# Side-chain replacements in a minibinder against YaaA

The target is the S4 domain-containing protein YaaA from Bacilli.

Target sequence: MQQLKLDTPYITLGQLLKRLDLISSGGHAKFFLEDVAVKINGQIEHRRGKKIYPQDVVDIEGYEPLQVV

Starting binder sequence: PNYDAPVDRLLAVAADMMTRDAMRRFRRIFRRHLEFDGLSEDDARRIARRVAEAYREKRRRDPGFPARSVFLFLIRALNLVVKAHLQ

The two are predicted to dock like this:
Amino acid sequence: MQQLKLDTPYITLGQLLKRLDLISSGGHAKFFLEDVAVKINGQIEHRRGKKIYPQDVVDIEGYEPLQVV
Amino acid sequence: PNYDAPVDRLLAVAADMMTRDAMRRFRRIFRRHLEFDGLSEDDARRIARRVAEAYREKRRRDPGFPARSVFLFLIRALNLVVKAHLQ
Repeated sequence: MQQLKLDTPYITLGQLLKRLDLISSGGHAKFFLEDVAVKINGQIEHRRGKKIYPQDVVDIEGYEPLQVV
Repeated sequence: PNYDAPVDRLLAVAADMMTRDAMRRFRRIFRRHLEFDGLSEDDARRIARRVAEAYREKRRRDPGFPARSVFLFLIRALNLVVKAHLQ
């Protein structure tokens, strides 16, 4: 499982997508999340503002699962 | 601007590896990306060509690249190509 290290207490889902080069801006996150399935700890998430904390597992359709650390 | 012709040509390159539903979803993302940044039809043609090139190269380098990963690959390639275009 891939790991993504945080240097902050959390990141938002939109920030994660931007760091992975899946979107270029927060405005693009809405388009992405409407058409690409993302799960956080097994739960579908559509909100770009969802906070992701250390130890959360993020599963993006067509991407290897990753754990935020 | 007519984004449909450029994206149709791009999707034709990947059609053997994508479902019709995935192609429909990518078309929406492609259009919304370009509209958000106010890009012209000429820009769309150039961007679609570069994404198609990236996809063909991926297919050559990784012949085992699975169909289920093509949709997200194209989205990431689109994002990276648009970012480079805007610089």

All structures and outcomes here are predicted rather than measured, so real binding may differ.

## Leucine 72 to phenylalanine

This mutant behaves as a poorer predicted binder than the starting design. In the binder's fourth helix, Leu72 rests against target Leu22, Phe32, Ile60, Gly62 and Tyr63. Phenylalanine keeps most of these neighbors but trades Phe32 for Glu61, suggesting that its flat ring fits this largely hydrophobic patch less well.

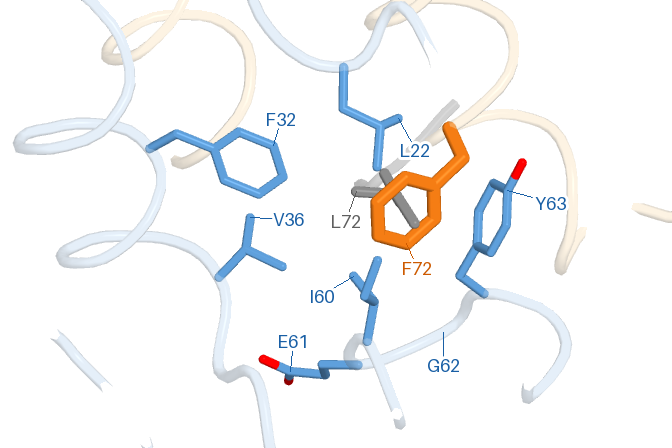
Leucine 72 to phenylalanine near target Leu22, Phe32 and Tyr63, with the old side chain gray, the new one orange and target residues blue. Here and below, any dashes link polar atoms that lie close in one sampled model; the description keeps to bonds found in a majority of the models.

## Histidine 33 to isoleucine

Against the starting design, this replacement wins on predicted binding by a wide margin and becomes the current lead. Both side chains reach from the binder's second helix to target His28, while binder Lys83 loses its hold on target Asp21 and Ser24. No new contact explains the gain, though isoleucine may be easier to bury than polar histidine.

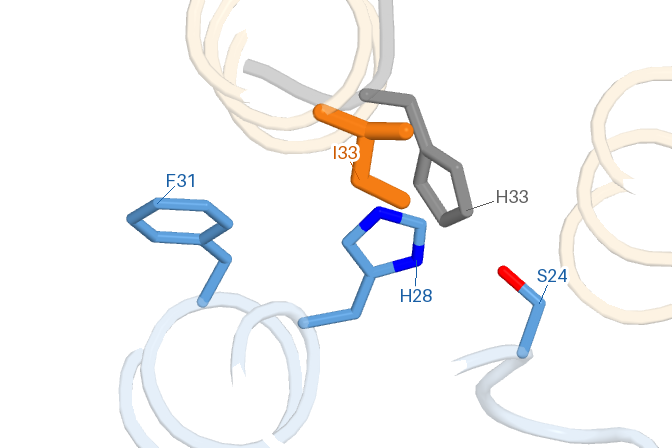
Histidine 33 to isoleucine, with target Ser24, His28 and Phe31.

## Arginine 25 to tryptophan

With this replacement, the modelled interaction is badly undermined. Binder Arg25, in the second helix, forms a salt bridge with target Glu61 and a hydrogen bond to the backbone of Asp35. Tryptophan cannot supply that charge, and the mutant's placement is too uncertain to describe its contacts.

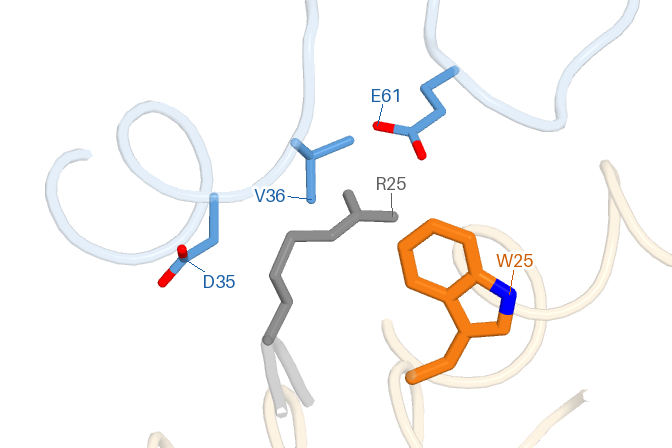
Arginine 25 to tryptophan, overlaid on the earlier design's pose beside target Asp35, Val36 and Glu61.

## Arginine 76 to phenylalanine and leucine 80 to proline

Compared with the current lead, the computed outcome is strongly negative for binding. Binder Phe76 touches target Asp21 and Leu22 but lacks arginine's hydrogen bond to the Leu20 backbone. Binder Pro80 loses leucine's contact with target Asp21 and may also distort the fourth helix, so either replacement could be responsible.

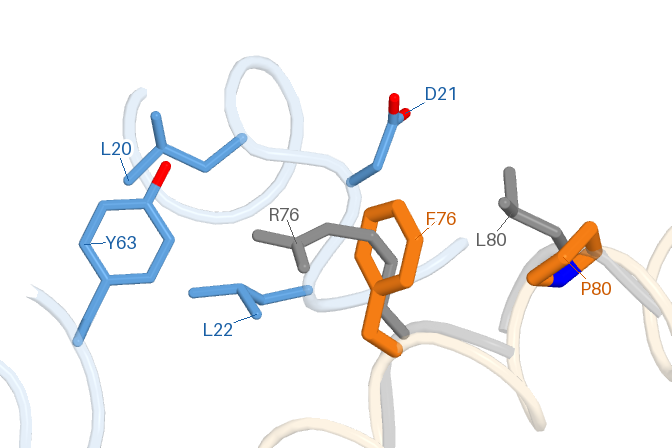
Arginine 76 to phenylalanine and leucine 80 to proline, with target Leu20, Asp21 and Leu22.

## Leucine 72 to threonine and asparagine 79 to methionine

Introduce this pair and you get a steep decline in predicted binding. Binder Thr72 hydrogen bonds to the backbone of target Glu61 but lets go of hydrophobic Leu22 and Phe32. Binder Met79 still touches target Leu22 and Ile23, without asparagine's hydrogen bonds along the loop from Asp21 to Ser24. Either loss could matter.

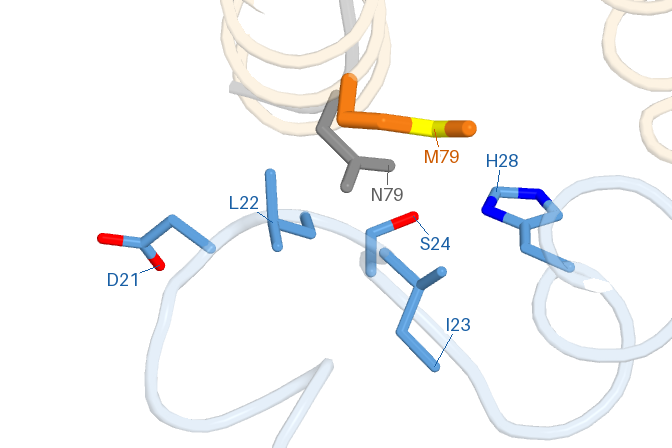
Asparagine 79 to methionine beside target Asp21 through Ser24.

## Arginine 76 to glutamate and leucine 80 to alanine

Relative to the current lead, these replacements make the predicted interaction weaker. Binder Glu76 touches target Leu22 but loses the bond to the Leu20 backbone, and binder Ala80 has no lasting contact where leucine met target Asp21. A negative charge near that aspartate may add to the cost.

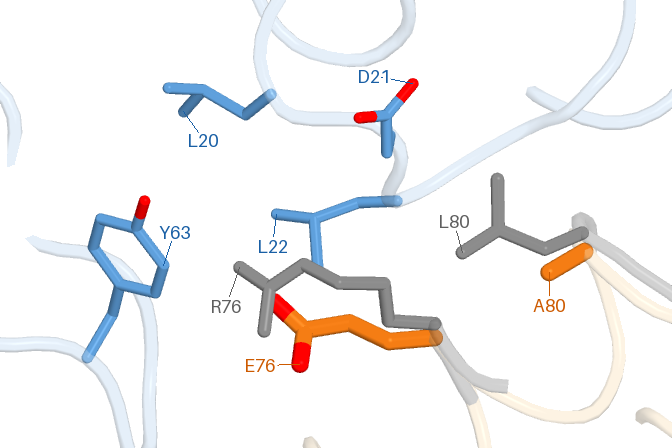
Arginine 76 to glutamate and leucine 80 to alanine, with target Leu20, Asp21 and Leu22.

## Methionine 23 to glutamine

This mutant is predicted to bind about as well as the current lead. Neither side chain at this second-helix position consistently reaches the target, which probably explains why the added polarity matters little.

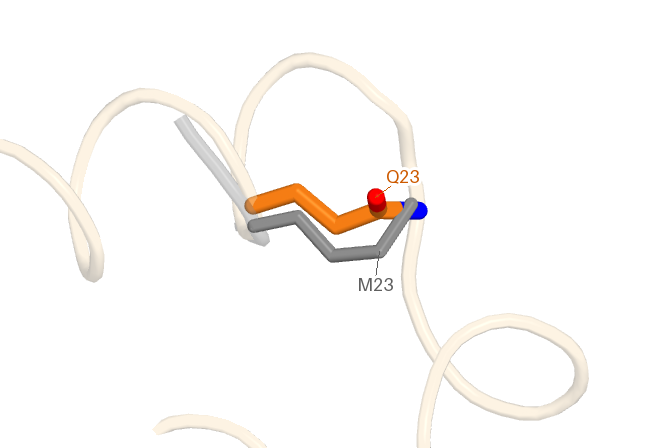
Methionine 23 to glutamine, with no target residue close enough to show.

## Aspartate 37 to glutamate and asparagine 79 to alanine

Against the current lead, this pair wins on predicted binding, and both replacements carry forward. The longer binder Glu37 keeps aspartate's hydrogen bond to target His28 and now also lies against that residue.

Binder Ala79 gives up asparagine's hydrogen bond network but stays against target Leu22 and Ile23, bonding to Ser24 through its own backbone. Binder Val82 and Lys83 also gain contact with target Ser24. A smaller residue may let the helix settle against the loop, although neither replacement can be credited alone.

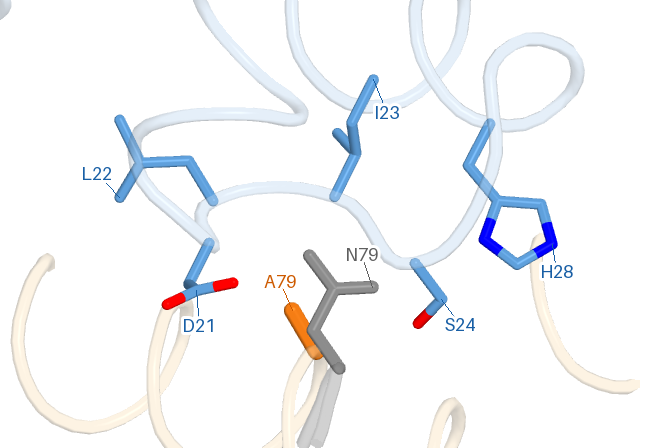
Asparagine 79 to alanine, with target Asp21 through Ser24 and His28.

## Leucine 72 to isoleucine

With this replacement, the modelled interaction is reinforced, and the mutant becomes the current lead. Isoleucine meets the same target residues as leucine: Leu22, Phe32, Gly62 and Tyr63. Nearby, binder Arg76 exchanges a hydrogen bond to target Tyr63 for a salt bridge with Asp21. That exchange may help, as may a subtly better fit from branching closer to the backbone.

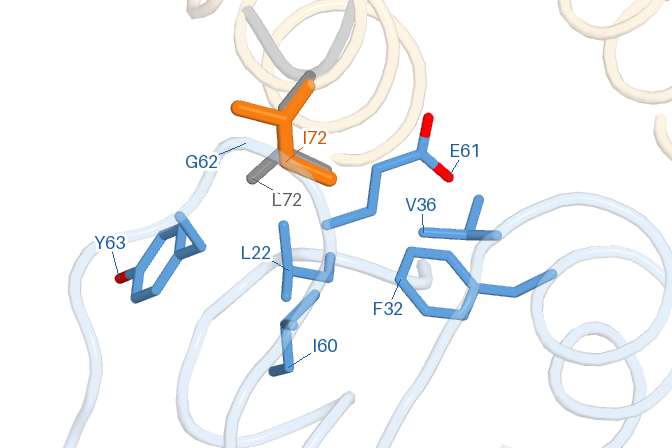
Leucine 72 to isoleucine among target Leu22, Phe32, Gly62 and Tyr63.

## Glutamate 37 to leucine and valine 82 to isoleucine

The computed outcome is negative for binding compared with the current lead. Binder Leu37 touches target His28 but cannot keep glutamate's hydrogen bond. Binder Ile82 still meets target Ser24, while binder Ala79 and Lys83 lose their links to that serine. The cost could arise at either site.

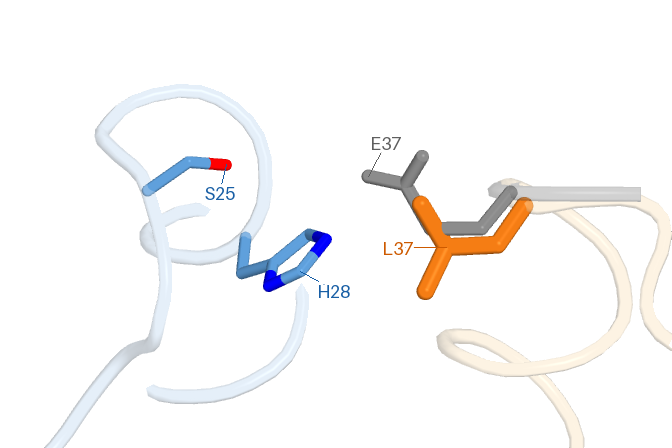
Glutamate 37 to leucine beside target Ser25 and His28.

## Isoleucine 33 to valine and phenylalanine 71 to glutamine

Make these replacements and you get no real shift in predicted binding, so the current lead stays. Binder Val33 preserves the nonpolar contact with target His28. Binder Phe71 lies against target Val36 and Glu61, whereas glutamine only grazes Asp35 and Glu61. The ring may be dispensable, or a new hydrogen bond from binder Ser69 to the target Gly62 backbone may compensate.

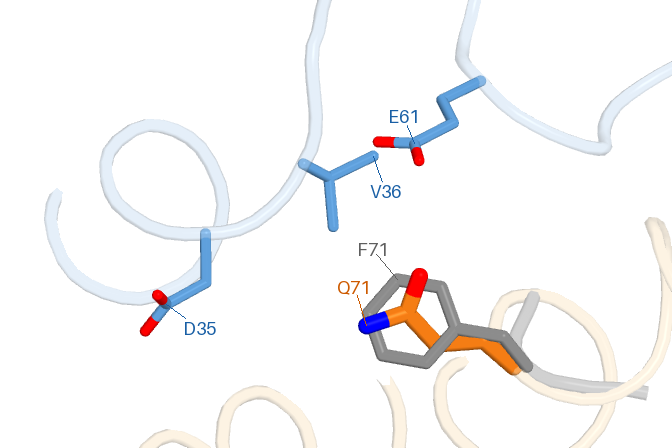
Phenylalanine 71 to glutamine, with target Asp35, Val36 and Glu61.

## Isoleucine 29 to valine

Relative to the current lead, this replacement leaves the predicted interaction about as strong, and it is not kept. Valine holds the same contact with target Asp35, while binder Ile33 and Ile75 pick up target Phe31 and Val36, respectively. A slightly smaller branched residue seems sufficient.

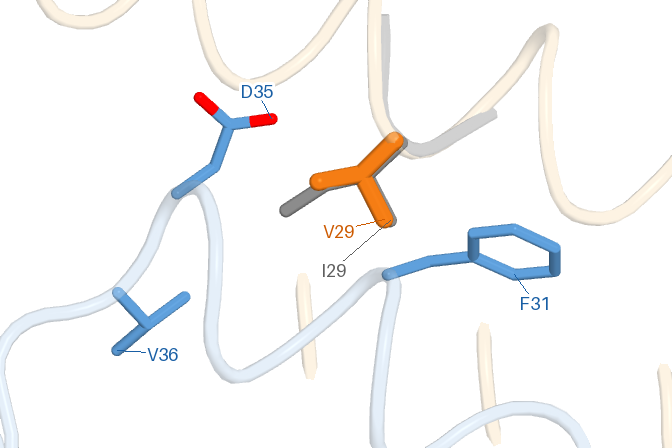
Isoleucine 29 to valine near target Phe31, Asp35 and Val36.

## Arginine 25 to proline

This mutant behaves as a weaker predicted binder than the current lead. Proline still touches target Asp35, but arginine's hydrogen bond to that backbone and its salt bridge with target Glu61 are gone. Simple contact apparently cannot replace those polar links.

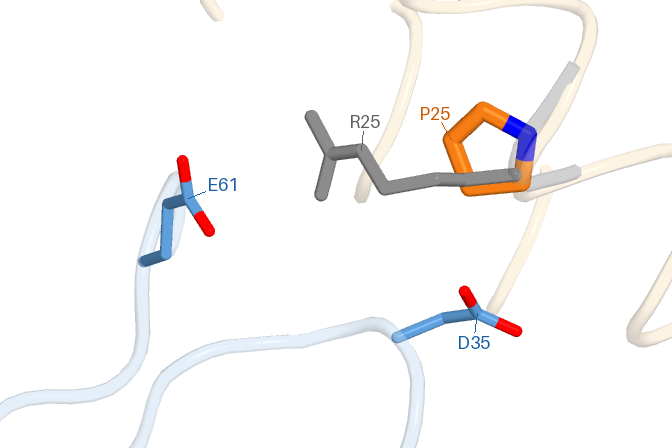
Arginine 25 to proline beside target Asp35 and Glu61.

## Isoleucine 29 to tryptophan

Against the current lead, this replacement loses heavily on predicted binding. The side chain leaves target Asp35 for Phe31 and Phe32. Although these are plausible aromatic partners, binder Arg25, Glu37 and Phe71 each lose some packing against the target, suggesting that the bulky ring disturbs the surrounding fit.

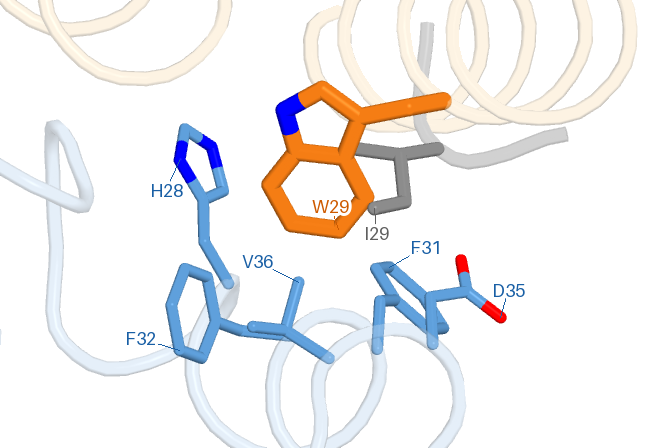
Isoleucine 29 to tryptophan, with target Phe31, Phe32 and Asp35.

## Phenylalanine 36 to tyrosine and alanine 79 to serine

With this pair, modelled binding is essentially undisturbed, and the current lead stays. Binder Tyr36 covers target Gly27, His28 and Phe31 just as phenylalanine does. Binder Ser79 keeps alanine's packing and hydrogen bonds to the target backbone at Asp21, Ile23 and Ser24. Those bonds may only repay the cost of taking a hydroxyl out of water.

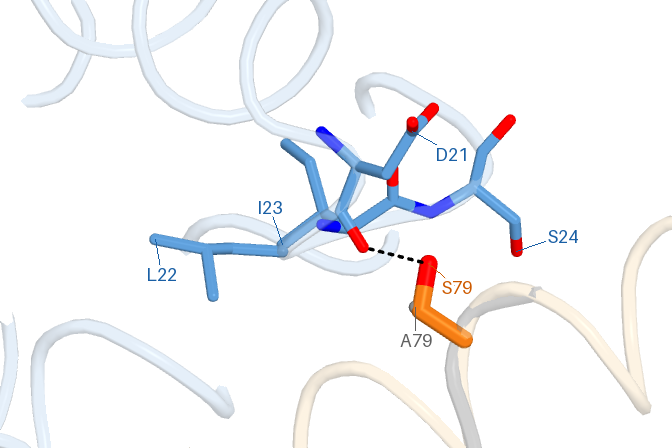
Alanine 79 to serine beside target Asp21 through Ser24.

## Arginine 25 to valine and arginine 76 to methionine

Compared with the current lead, the computed result is negative for binding. Binder Val25 touches target Asp35, and binder Met76 touches target Leu22 and Tyr63. The arginines' salt bridges to target Glu61 and Asp21 disappear along with their bonds to the target backbone, which plausibly explains the combined loss.

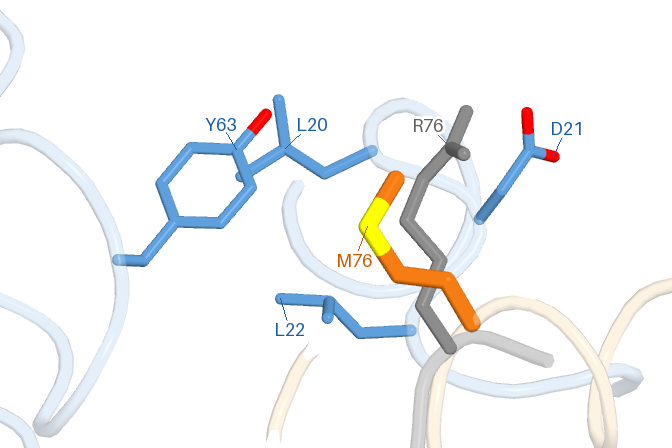
Arginine 76 to methionine, with target Leu20, Asp21, Leu22 and Tyr63.

## Arginine 25 to asparagine and alanine 79 to phenylalanine

Introduce these replacements and you get a large drop in predicted binding. Binder Asn25 retains the bond to the target Asp35 backbone but loses the Glu61 salt bridge. Binder Phe79 keeps alanine's contacts and reaches target His28, while binder Glu37 stops packing there. Lost charge and crowding could both contribute.

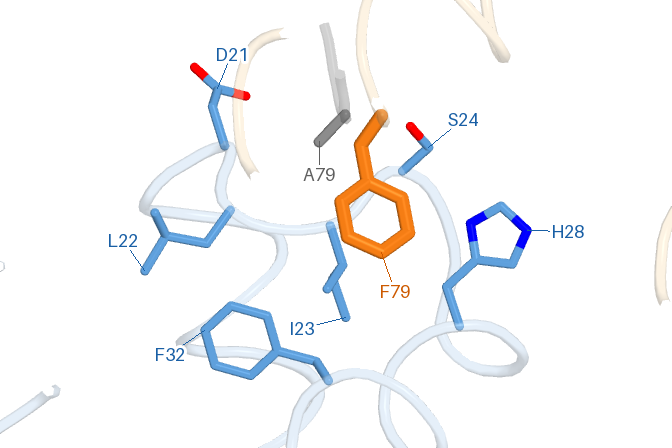
Alanine 79 to phenylalanine near target Leu22, Ile23, Ser24 and His28.

## Arginine 32 to glutamate

Relative to the current lead, this replacement makes the predicted interaction neither clearly stronger nor weaker, and it is not kept. Contact with target Phe31 survives, but the salt bridge with target Glu34 gives way to a negative charge near Glu34 and Asp35. The contacts do not explain why this is tolerated.

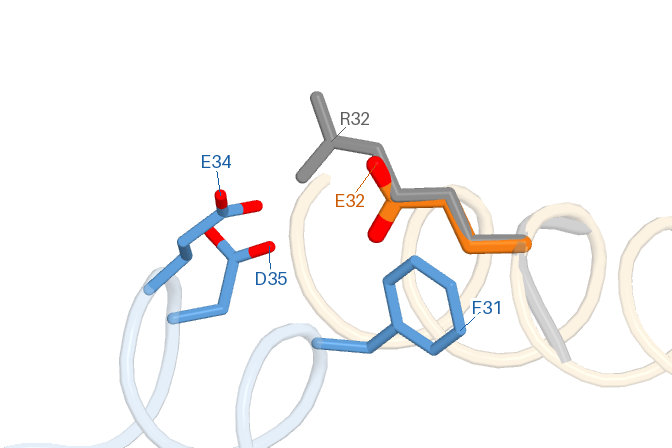
Arginine 32 to glutamate, with target Phe31, Glu34 and Asp35.

## Alanine 79 to arginine

This mutant behaves as a much poorer predicted binder than the current lead. Arginine keeps contact with target Leu22 and Ile23 and adds a salt bridge to Asp21. However, binder Val82 and Lys83 lose target Ser24, and binder Glu37 no longer rests against target His28. The long side chain probably costs more in overall fit than its new bonds return.

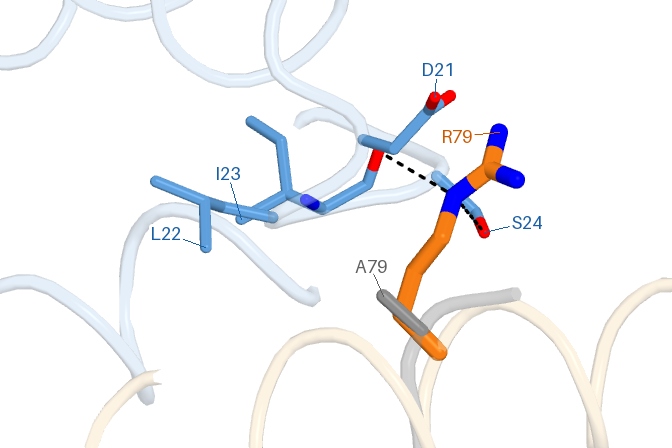
Alanine 79 to arginine beside target Asp21 through Ser24.

## The resulting design and what the target favors

The best design carries histidine 33 to isoleucine, aspartate 37 to glutamate, leucine 72 to isoleucine and asparagine 79 to alanine. It is predicted to bind far better than the start, with a confidently modelled interface.

Final binder sequence: PNYDAPVDRLLAVAADMMTRDAMRRFRRIFRRILEFEGLSEDDARRIARRVAEAYREKRRRDPGFPARSVFIFLIRALALVVKAHLQ

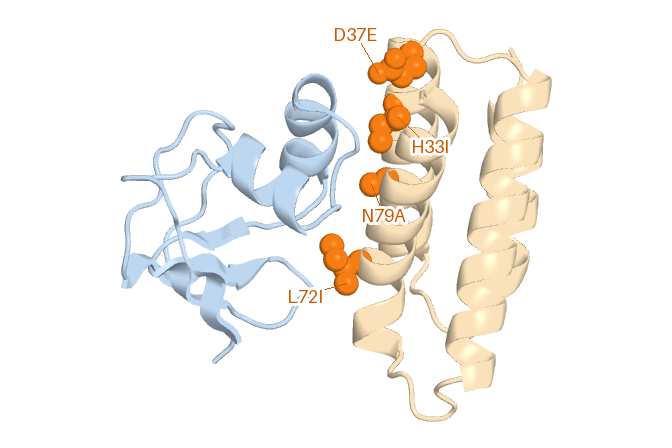
The final complex, with the target pale blue, the binder pale orange and side chains that differ from the start as orange spheres.

On the binder's second helix, the predictions favor arginine at 25, linking target Glu61 and the Asp35 backbone, and compact branched hydrophobic residues at 29 and 33. Isoleucine at 33, against target His28, gives the largest predicted gain. An aromatic residue at 36 and a hydrogen-bonding glutamate at 37 complete that face, though both positions are tested only in paired replacements.

On the binder's fourth helix, the predictions favor isoleucine at 72, against target Leu22, Phe32 and Tyr63. Paired replacements also point to arginine at 76, facing target Leu20 and Asp21, and a small residue such as alanine or serine at 79. Binder positions 23, 32 and probably 71 are more forgiving.

The predictions argue against bulky residues at binder positions 29 and 79, phenylalanine at 72, removing Arg25, and replacing Arg76 and Leu80 together. They favor side chains small enough to leave neighboring contacts intact, even where a larger one could add bonds of its own.